Side-chain swaps in a minibinder for a chytrid ADF-H domain protein

The target is an ADF-H domain-containing protein from the Chytridiomycetes fungi, and the sequence used here may be just one domain of it.

Target: MANNTCDIDNGVLESFKKFRFRKAKSNAALVLKIDPKQLMIVEDETHENVTIDDLASELPDTSPRYIVLSYENKHDDGRVSYPLVGLFYCPDGSSDQSRMLYASAKSYVFQKADISGKIYDLNEAEELTDSWLAERLKGSSTRP

The binding site is a largely acidic surface formed by a helix, the loop after it and nearby strands. Facing it is a helical minibinder of 64 residues.

Starting binder: SLVFESPAERREFYRLLVEFRRELGDELFERALRYFREDYRERSDEYSPVRLLKRAYRRFRKLQ

A model of the two together, with the target as the first chain:
Amino acid sequence: MANNTCDIDNGVLESFKKFRFRKAKSNAALVLKIDPKQLMIVEDETHENVTIDDLASELPDTSPRYIVLSYENKHDDGRVSYPLVGLFYCPDGSSDQSRMLYASAKSYVFQKADISGKIYDLNEAEELTDSWLAERLKGSSTRP
Amino acid sequence: SLVFESPAERREFYRLLVEFRRELGDELFERALRYFREDYRERSDEYSPVRLLKRAYRRFRKLQ
């Protein structure tokens, strides 16, 4: 067993399962935080049928979050896919202690969410846009 | 009372109050302000007043 600084709340593990098997054709986001007293990853909020702009507007100014995003990705050729994307949101206003704590659990959280290749870092909420995601997803695995 | 990081943030906050009242109407705006006050009490350590005002607006805009 790896030395994990934080445990994951059972409700979050159930939500990971729901996101993995989600069939709806819209954006959905699971926003997670660390409870610093328990060192437990817990749900902050869950959003269904959310625009990326609205999701970005929900993020705090001075505290990190993990985001599991089921993203409606509209490709240039007209195909639509729904990849599961991990976002590590760590705004510049976060304390060093919070940055270190959230960084320490990042791999574990996204491993448990079954996300390995589509994990992206954000330092400002304003970076989170459909165009930003589309560019990341084009280059994430096989793009020449 | 509200704590702002700068005079510019305070100006933006009050500009948004005027705008959101116009867009929501008096009844929804008063409900949004009650939501904002509770949200500020709980989240001001992580969120600026402008961010929280926008959160409140988003929630009550959907009721129109």
């Amino acid at each position: 067993m790896a030395n994990n600084t934080c445990d994951i709340d059972n409700g979050v593990l159930e939500s990971f399962k729901k996101f993995r098997f989600r069939k709806a054709k819209s954006n959905a986001a699971l926003v997670l935080k660390i409870d610093p007293k328990q060192l437990m990853i817990v749900e902050d909020e869950t959003h269904e049928n959310v625009t990326i702009d609205d999701l970005a507007s929900e993020l705090p100014d001075t505290s990190p979050r993990y985001i599991v995003l089921s993203y409606e990705n509209k490709h240039d050729d007209g195909r639509v896919s729904y990849p599961l994307v991990g976002l590590f949101y760590c705004p510049d206003g976060s304390s060093d202690q919070s940055r270190m704590l959230y960084a320490s659990a990042k791999s574990y959280v996204f491993q448990k969410a079954d996300i390995s290749g589509k994990i992206y870092d954000l330092n400002e909420a304003e970076e989170l846009t459909d165009s930003w995601l589309a560019e990341r997803l084009k280059g994430s695995s096989t793009r020449p | 009372s509200l704590v702002f990081e700068s005079p510019a943030e305070r100006r933006e906050f009050y500009r948004l109050l005027v705008e959101f009242r116009r867009e929501l109407g008096d009844e929804l705006f008063e409900r949004a302000l009650r939501y904002f006050r509770e949200d500020y009490r709980e989240r001001s350590d992580e969120y600026s007043p402008v961010r929280l005002l926008k959160r409140a607006y988003r929630r009550f805009r959907k009721l129109q």

On the target, the helix supplies D54, S57 and E58, the loop runs from L59 to S63, and the strands add K33, D44, E45 and R65. All structures and binding outcomes here are computed predictions, with nothing measured. Each trial makes one or more swaps in the working design, the best binder so far, and is compared with it.

What happens to binding with R59→N? This arginine, on the binder's third helix, forms salt bridges with target E45 and E58.

Prediction: Binding gets weaker. The variant cannot be placed reliably on the target, and R59 stays. Lost charge attraction may contribute, though this does not show that the position requires a charge.

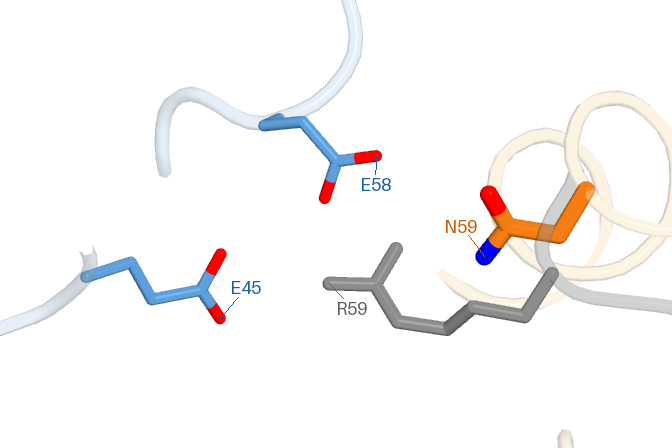
R59→N beside target E45 and E58, with the old side chain in gray, the new one in orange and target residues in blue. Here and below, any dashes link polar atoms that lie close in one sampled model; the discussion ignores those that don't recur across predictions.

Is R51→W a help, a hindrance or neither? Also on the third helix, R51 hydrogen-bonds to the backbone of target L59 and pairs with target D61 and E126.

Prediction: A hindrance. No dependable bound arrangement emerges, and the swap is dropped. A rigid, bulky indole may be hard to fit against the target loop.

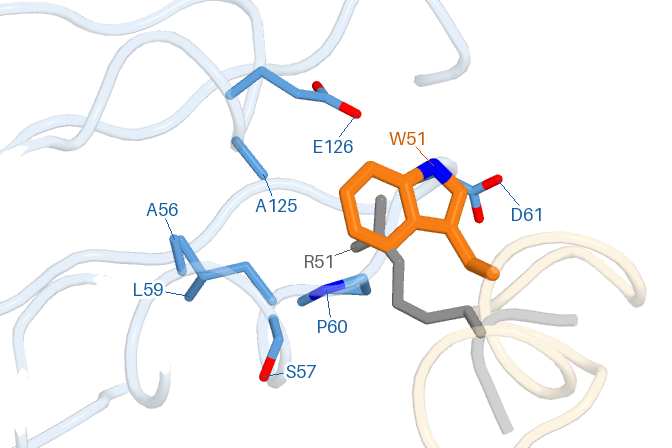
R51→W near target L59, D61 and E126.

Should R58→I be avoided? The binder's R58, on the third helix, rests against target D54 and E58 and forms salt bridges with both.

Prediction: No, it boosts binding. Isoleucine touches the same residues without the salt bridges. Binder K54 now meets target S57, and binder R55 gains a hydrogen bond to the backbone of target E58. A compact side chain may let the helices settle together better. I58 joins the working design.

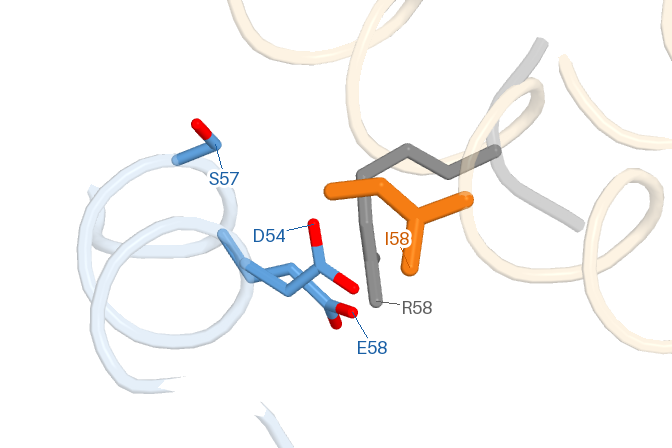
R58→I with target D54, S57 and E58.

True or false: Y47→Q would raise affinity? Y47 sits in the loop before the binder's third helix, lying against target L59 and P60 and hydrogen-bonding to the backbone of target E58.

Prediction: False; affinity falls sharply. The variant has no convincing placement, so tyrosine stays. Glutamine can hydrogen-bond too, which suggests that the missing ingredient is the flat ring covering a nonpolar patch.

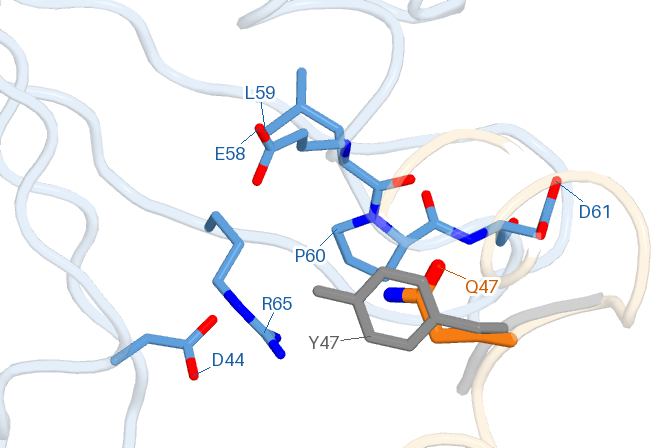
Y47→Q laid onto the earlier design's pose, near target E58, L59 and P60.

After D45→L, Y47→I, R61→L and K62→Y, does the binder hold on more or less avidly? In its loop, D45 has a backbone hydrogen bond with target T62, and Y47 contacts target E58, L59 and P60. On its third helix, R61 pairs with target D54, while K62 has no lasting partner.

Prediction: Far less avidly, it seems. The new contacts cannot be read with confidence, and all four swaps are dropped. Losing the tyrosine ring is a plausible cause, but the effects cannot be separated.

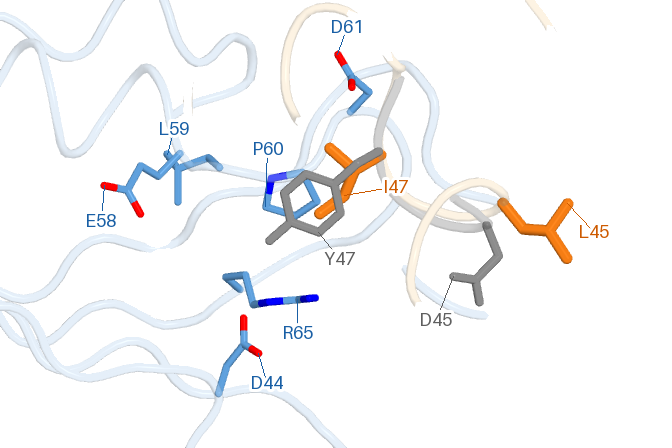
Y47→I and D45→L laid onto the earlier design's pose, near target L59, P60 and D61.

What does R61→Y do to binding? It replaces the third-helix arginine that forms a salt bridge with target D54.

Prediction: Binding weakens. Tyrosine finds no stable contact, and binder K54 loses touch with target S57. The charge pair probably helps hold down this end of the helix, and R61 is kept.

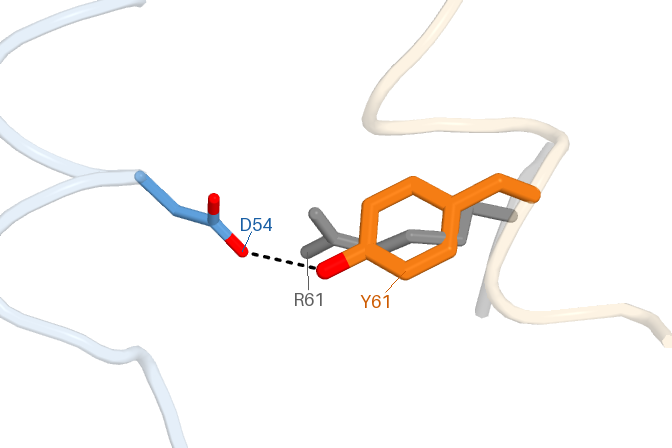
R61→Y beside target D54.

What is the verdict on E42→K, S48→T, R51→V and I58→R together? E42, on the binder's second helix, has no regular target contact, while S48 in the loop hydrogen-bonds to target D61. R51 now contacts target A56 through L59 as well as D61 and E126, and I58 leans on target D54 and E58.

Prediction: A hindrance to binding. T48 keeps the hydrogen bonds, and both it and V51 touch target D61. R58 pairs with target D53 and D54 and meets S57, which binder K54 lets go. Binder E46 gains a salt bridge with target K33, and Y47 a backbone hydrogen bond with target T62. Undoing the isoleucine swap may outweigh these gains, though no swap is isolated here. The set is dropped.

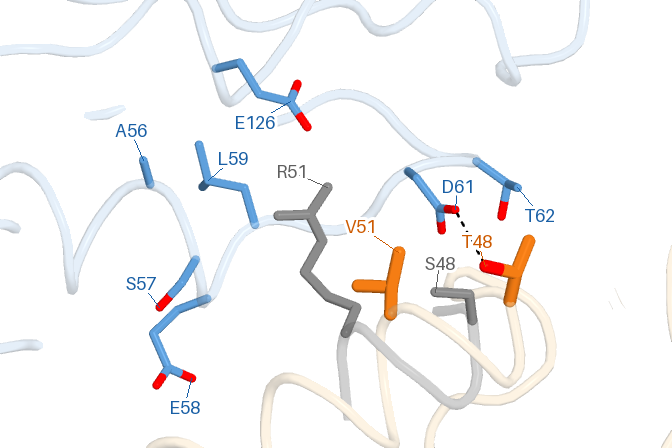
R51→V and S48→T near target L59, D61 and T62.

Should we steer clear of R51→T? The arginine hydrogen-bonds to the backbones of target A56 and L59, lies along S57, E58 and L59, and forms salt bridges with D61 and E126.

Prediction: No, it boosts binding greatly. Threonine simply hydrogen-bonds to target D61, so the contacts alone do not explain the gain. Perhaps a short, branched side chain fits beside the target loop with less strain, and costs less to immobilize, than a long flexible one. T51 enters the working design.

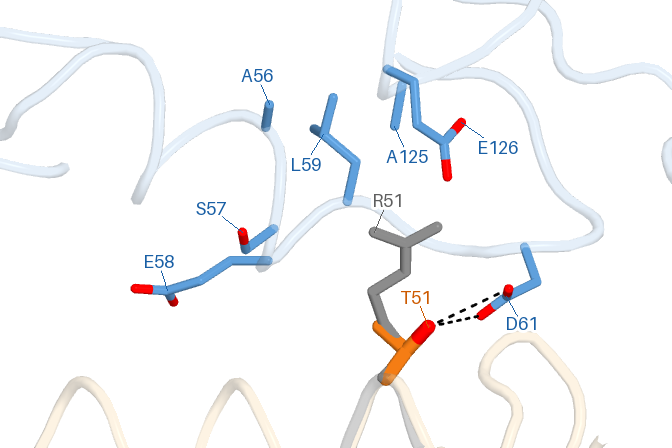
R51→T with target A56, L59, D61 and E126.

True or false: R59→H would increase affinity? Binder R59 still pairs with target E45 and E58.

Prediction: False; affinity stays about level. Histidine makes no persistent contact, so these salt bridges look dispensable here. Asparagine fared worse, but in a different working design, and the contacts do not explain the difference. R59 stays.

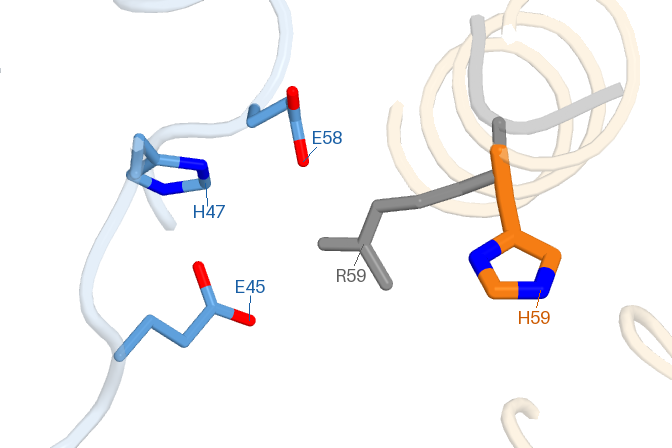
R59→H near target E45, H47 and E58.

With E46→K, T51→W, R55→E and I58→M, is binding more or less avid? E46, in the binder's loop, hydrogen-bonds with target D61, T62 and S63 and pairs with R65. On the third helix, T51 bonds to target D61, R55 engages target E45 and E58, and I58 touches target D54 and E58.

Prediction: Much less avid. No trustworthy complex emerges, and nothing is carried forward. The charge reversals would put like charges face to face, and tryptophan at 51 has already fared poorly alone, so several swaps could share the blame.

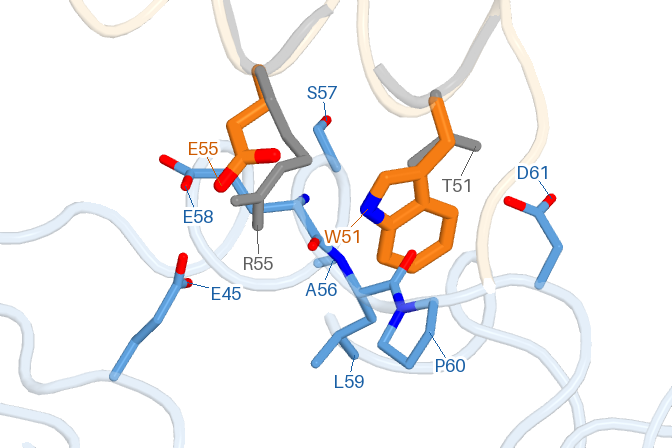
T51→W and R55→E laid onto the earlier design's pose, near target E45, E58 and D61.

What happens if we go with Y47→W? In the current working design, the loop tyrosine rests on target L59 and P60.

Prediction: Binding gets much weaker. The variant's position on the target is uncertain, and Y47 stays. Being aromatic is apparently not enough, and the larger double ring may not suit the space.

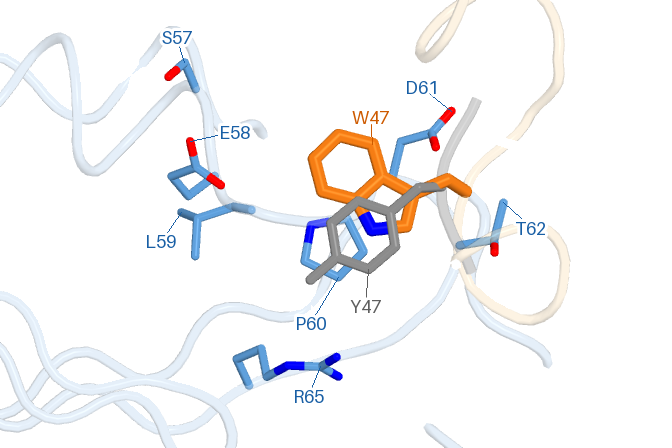
Y47→W near target L59, P60 and D61.

Do E5→A, Y14→D, R34→E and F60→A together help, hinder or neither? They lie in the binder's opening loop and its first, second and third helices, respectively, and none keeps up a contact with the target.

Prediction: They help binding. The new residues make no lasting contacts either, and binder R59 loses its salt bridges with target E45 and E58. The contacts do not account for the gain. A shift in helix packing or overall charge might, but no single swap can take the credit. All four join the working design.

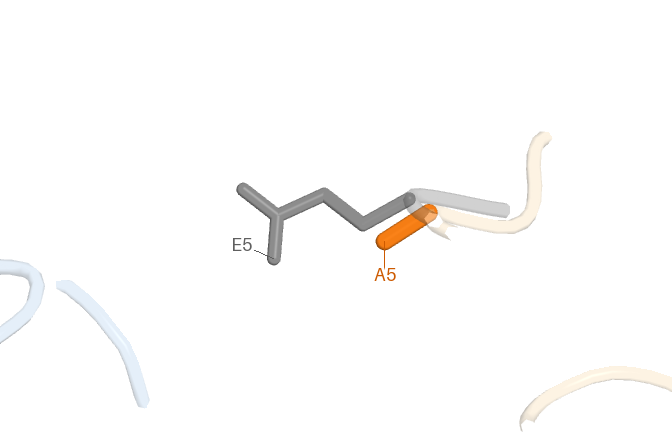
E5→A, with no target residue close enough to be drawn.

Should I58→R be avoided? It restores the starting residue where isoleucine now sits against target D54 and E58.

Prediction: Yes, binding drops steeply. Arginine touches target D54, S57 and E58, bonds to the S57 backbone and pairs with E58, as binder R55 now does too. Those extra contacts may not repay the cost of pinning down a long side chain and stripping water from its charge. The result agrees with the earlier swap in the opposite direction, and I58 stays.

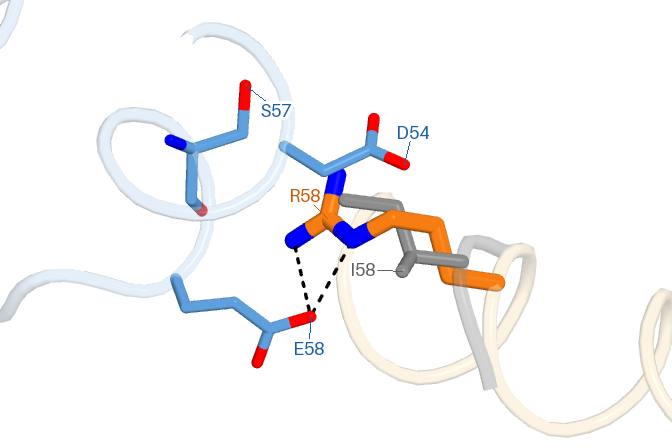
I58→R with target D54, S57 and E58.

True or false: Y47→W would raise affinity now that the working design has four more changes? The tyrosine still lies on target L59 and P60.

Prediction: False; affinity falls a long way. This time the contacts can be read. Tryptophan meets target E58, L59 and P60 and makes a backbone hydrogen bond with T62. However, binder D45 loses its bond to target T62, and binder R55 loses its hydrogen bond and packing with target E58. The bigger ring seems to fit at its neighbors' expense, and tyrosine is kept.

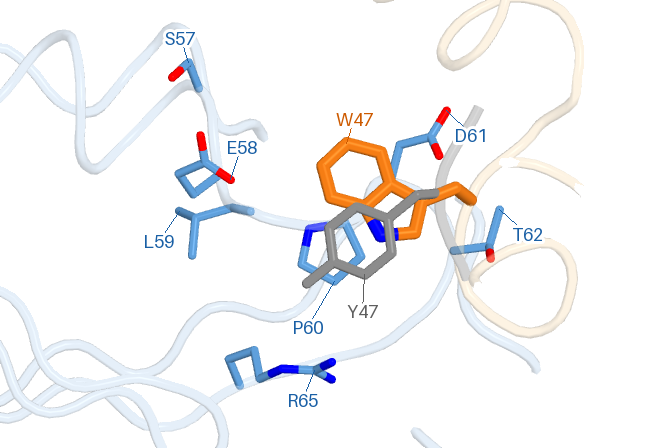
Y47→W with target E58, L59, P60 and T62.

After T51→N, does the binder grip more or less avidly? The threonine hydrogen-bonds to target D61.

Prediction: Far less avidly, it appears. Asparagine also bonds to D61 and presses against it. Binder Y47 and R55 gain contacts with target E58, and R59 with target E45, but binder E46 loses a backbone hydrogen bond with target T62. Threonine's shape may preserve the alignment of the two loops in a way that polarity alone cannot. T51 stays.

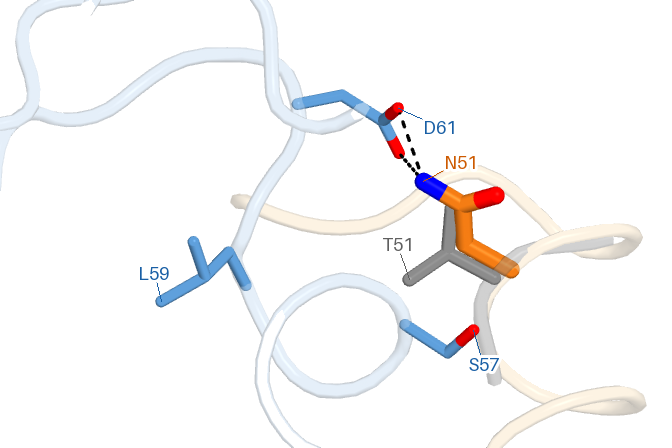
T51→N near target S57, L59 and D61.

How does binding respond to S48→N? This loop serine holds target D61 through backbone and side-chain hydrogen bonds.

Prediction: It is roughly unchanged. Asparagine keeps the backbone bond and trades the other for packing against D61, which suggests some freedom in the side chain here. The working design keeps S48.

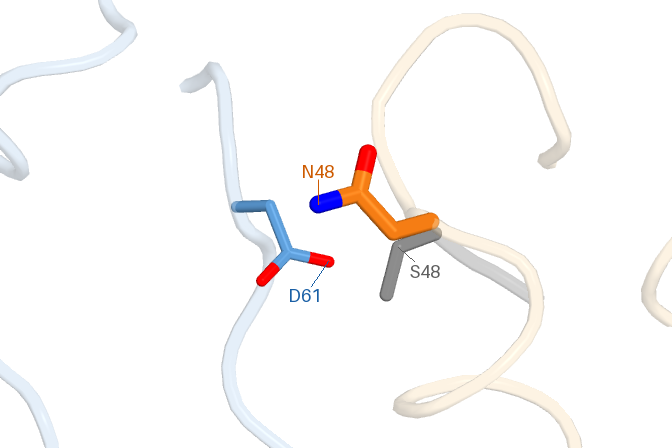
S48→N beside target D61.

Are R43→V, Y47→D, I58→V and R61→L a help, a hindrance or neither? R43, on the binder's second helix, pairs with target D44 and E45 while sitting near the target's positive K33 and R65. Y47 covers target L59 and P60, I58 touches target D54 and E58, and R61 pairs with target D54.

Prediction: A major hindrance to binding. The variant has no well-defined place on the target and is dropped. It removes salt-bridging arginines and puts an acid where the ring met a nonpolar patch, any of which could contribute.

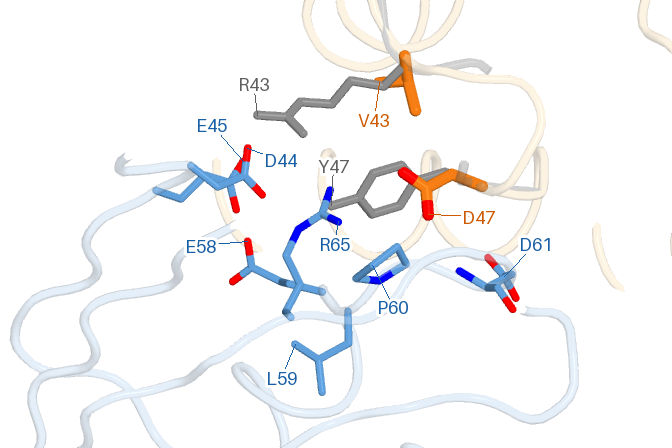
R43→V and Y47→D laid onto the earlier design's pose, near target D44, E45, L59 and P60.

The best design overall carries E5→A, Y14→D, R34→E, R51→T, R58→I and F60→A. It is predicted to bind far better than the start, with a confidently modelled interface.

Final binder: SLVFASPAERREFDRLLVEFRRELGDELFERALEYFREDYRERSDEYSPVTLLKRAYIRARKLQ

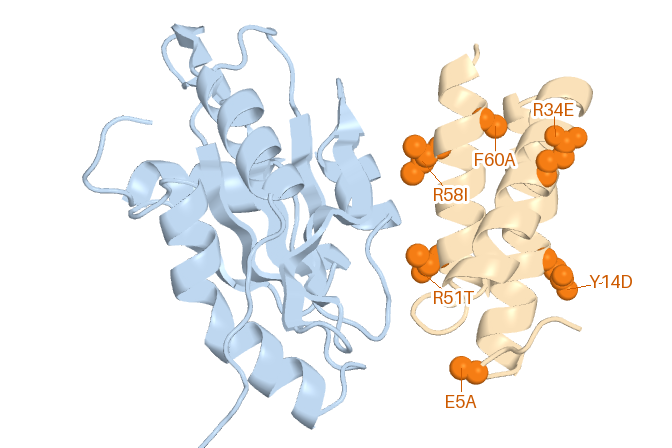
The whole final complex, with the target in pale blue, the binder in pale orange and side chains that differ from the start as orange spheres.

So what does this target want? The predictions favor a binder loop matched closely to the target loop. Binder D45, E46 and S48 hydrogen-bond along target D61 to S63, and E46 also pairs with target R65. Position 48 tolerates asparagine, but position 47 favors tyrosine over target L59 and P60, with both glutamine and tryptophan faring far worse.

On the binder's third helix, the predictions favor compact, branched side chains: threonine at 51 beside target D61, and isoleucine at 58 against target D54 and E58. Arginine is preferred to tyrosine at 61, where it reaches target D54. Binder R43 and R55 also supply salt bridges, though neither is tested alone, while those of R59 appear optional. The swaps at 5, 14, 34 and 60 are supported only as a group.

The predictions argue against arginine, tryptophan or asparagine at 51, against arginine at 58 and, more tentatively, against reversing the charges at 46 and 55. Even on this acidic surface, a side chain that fits can be worth more to predicted binding than another salt bridge.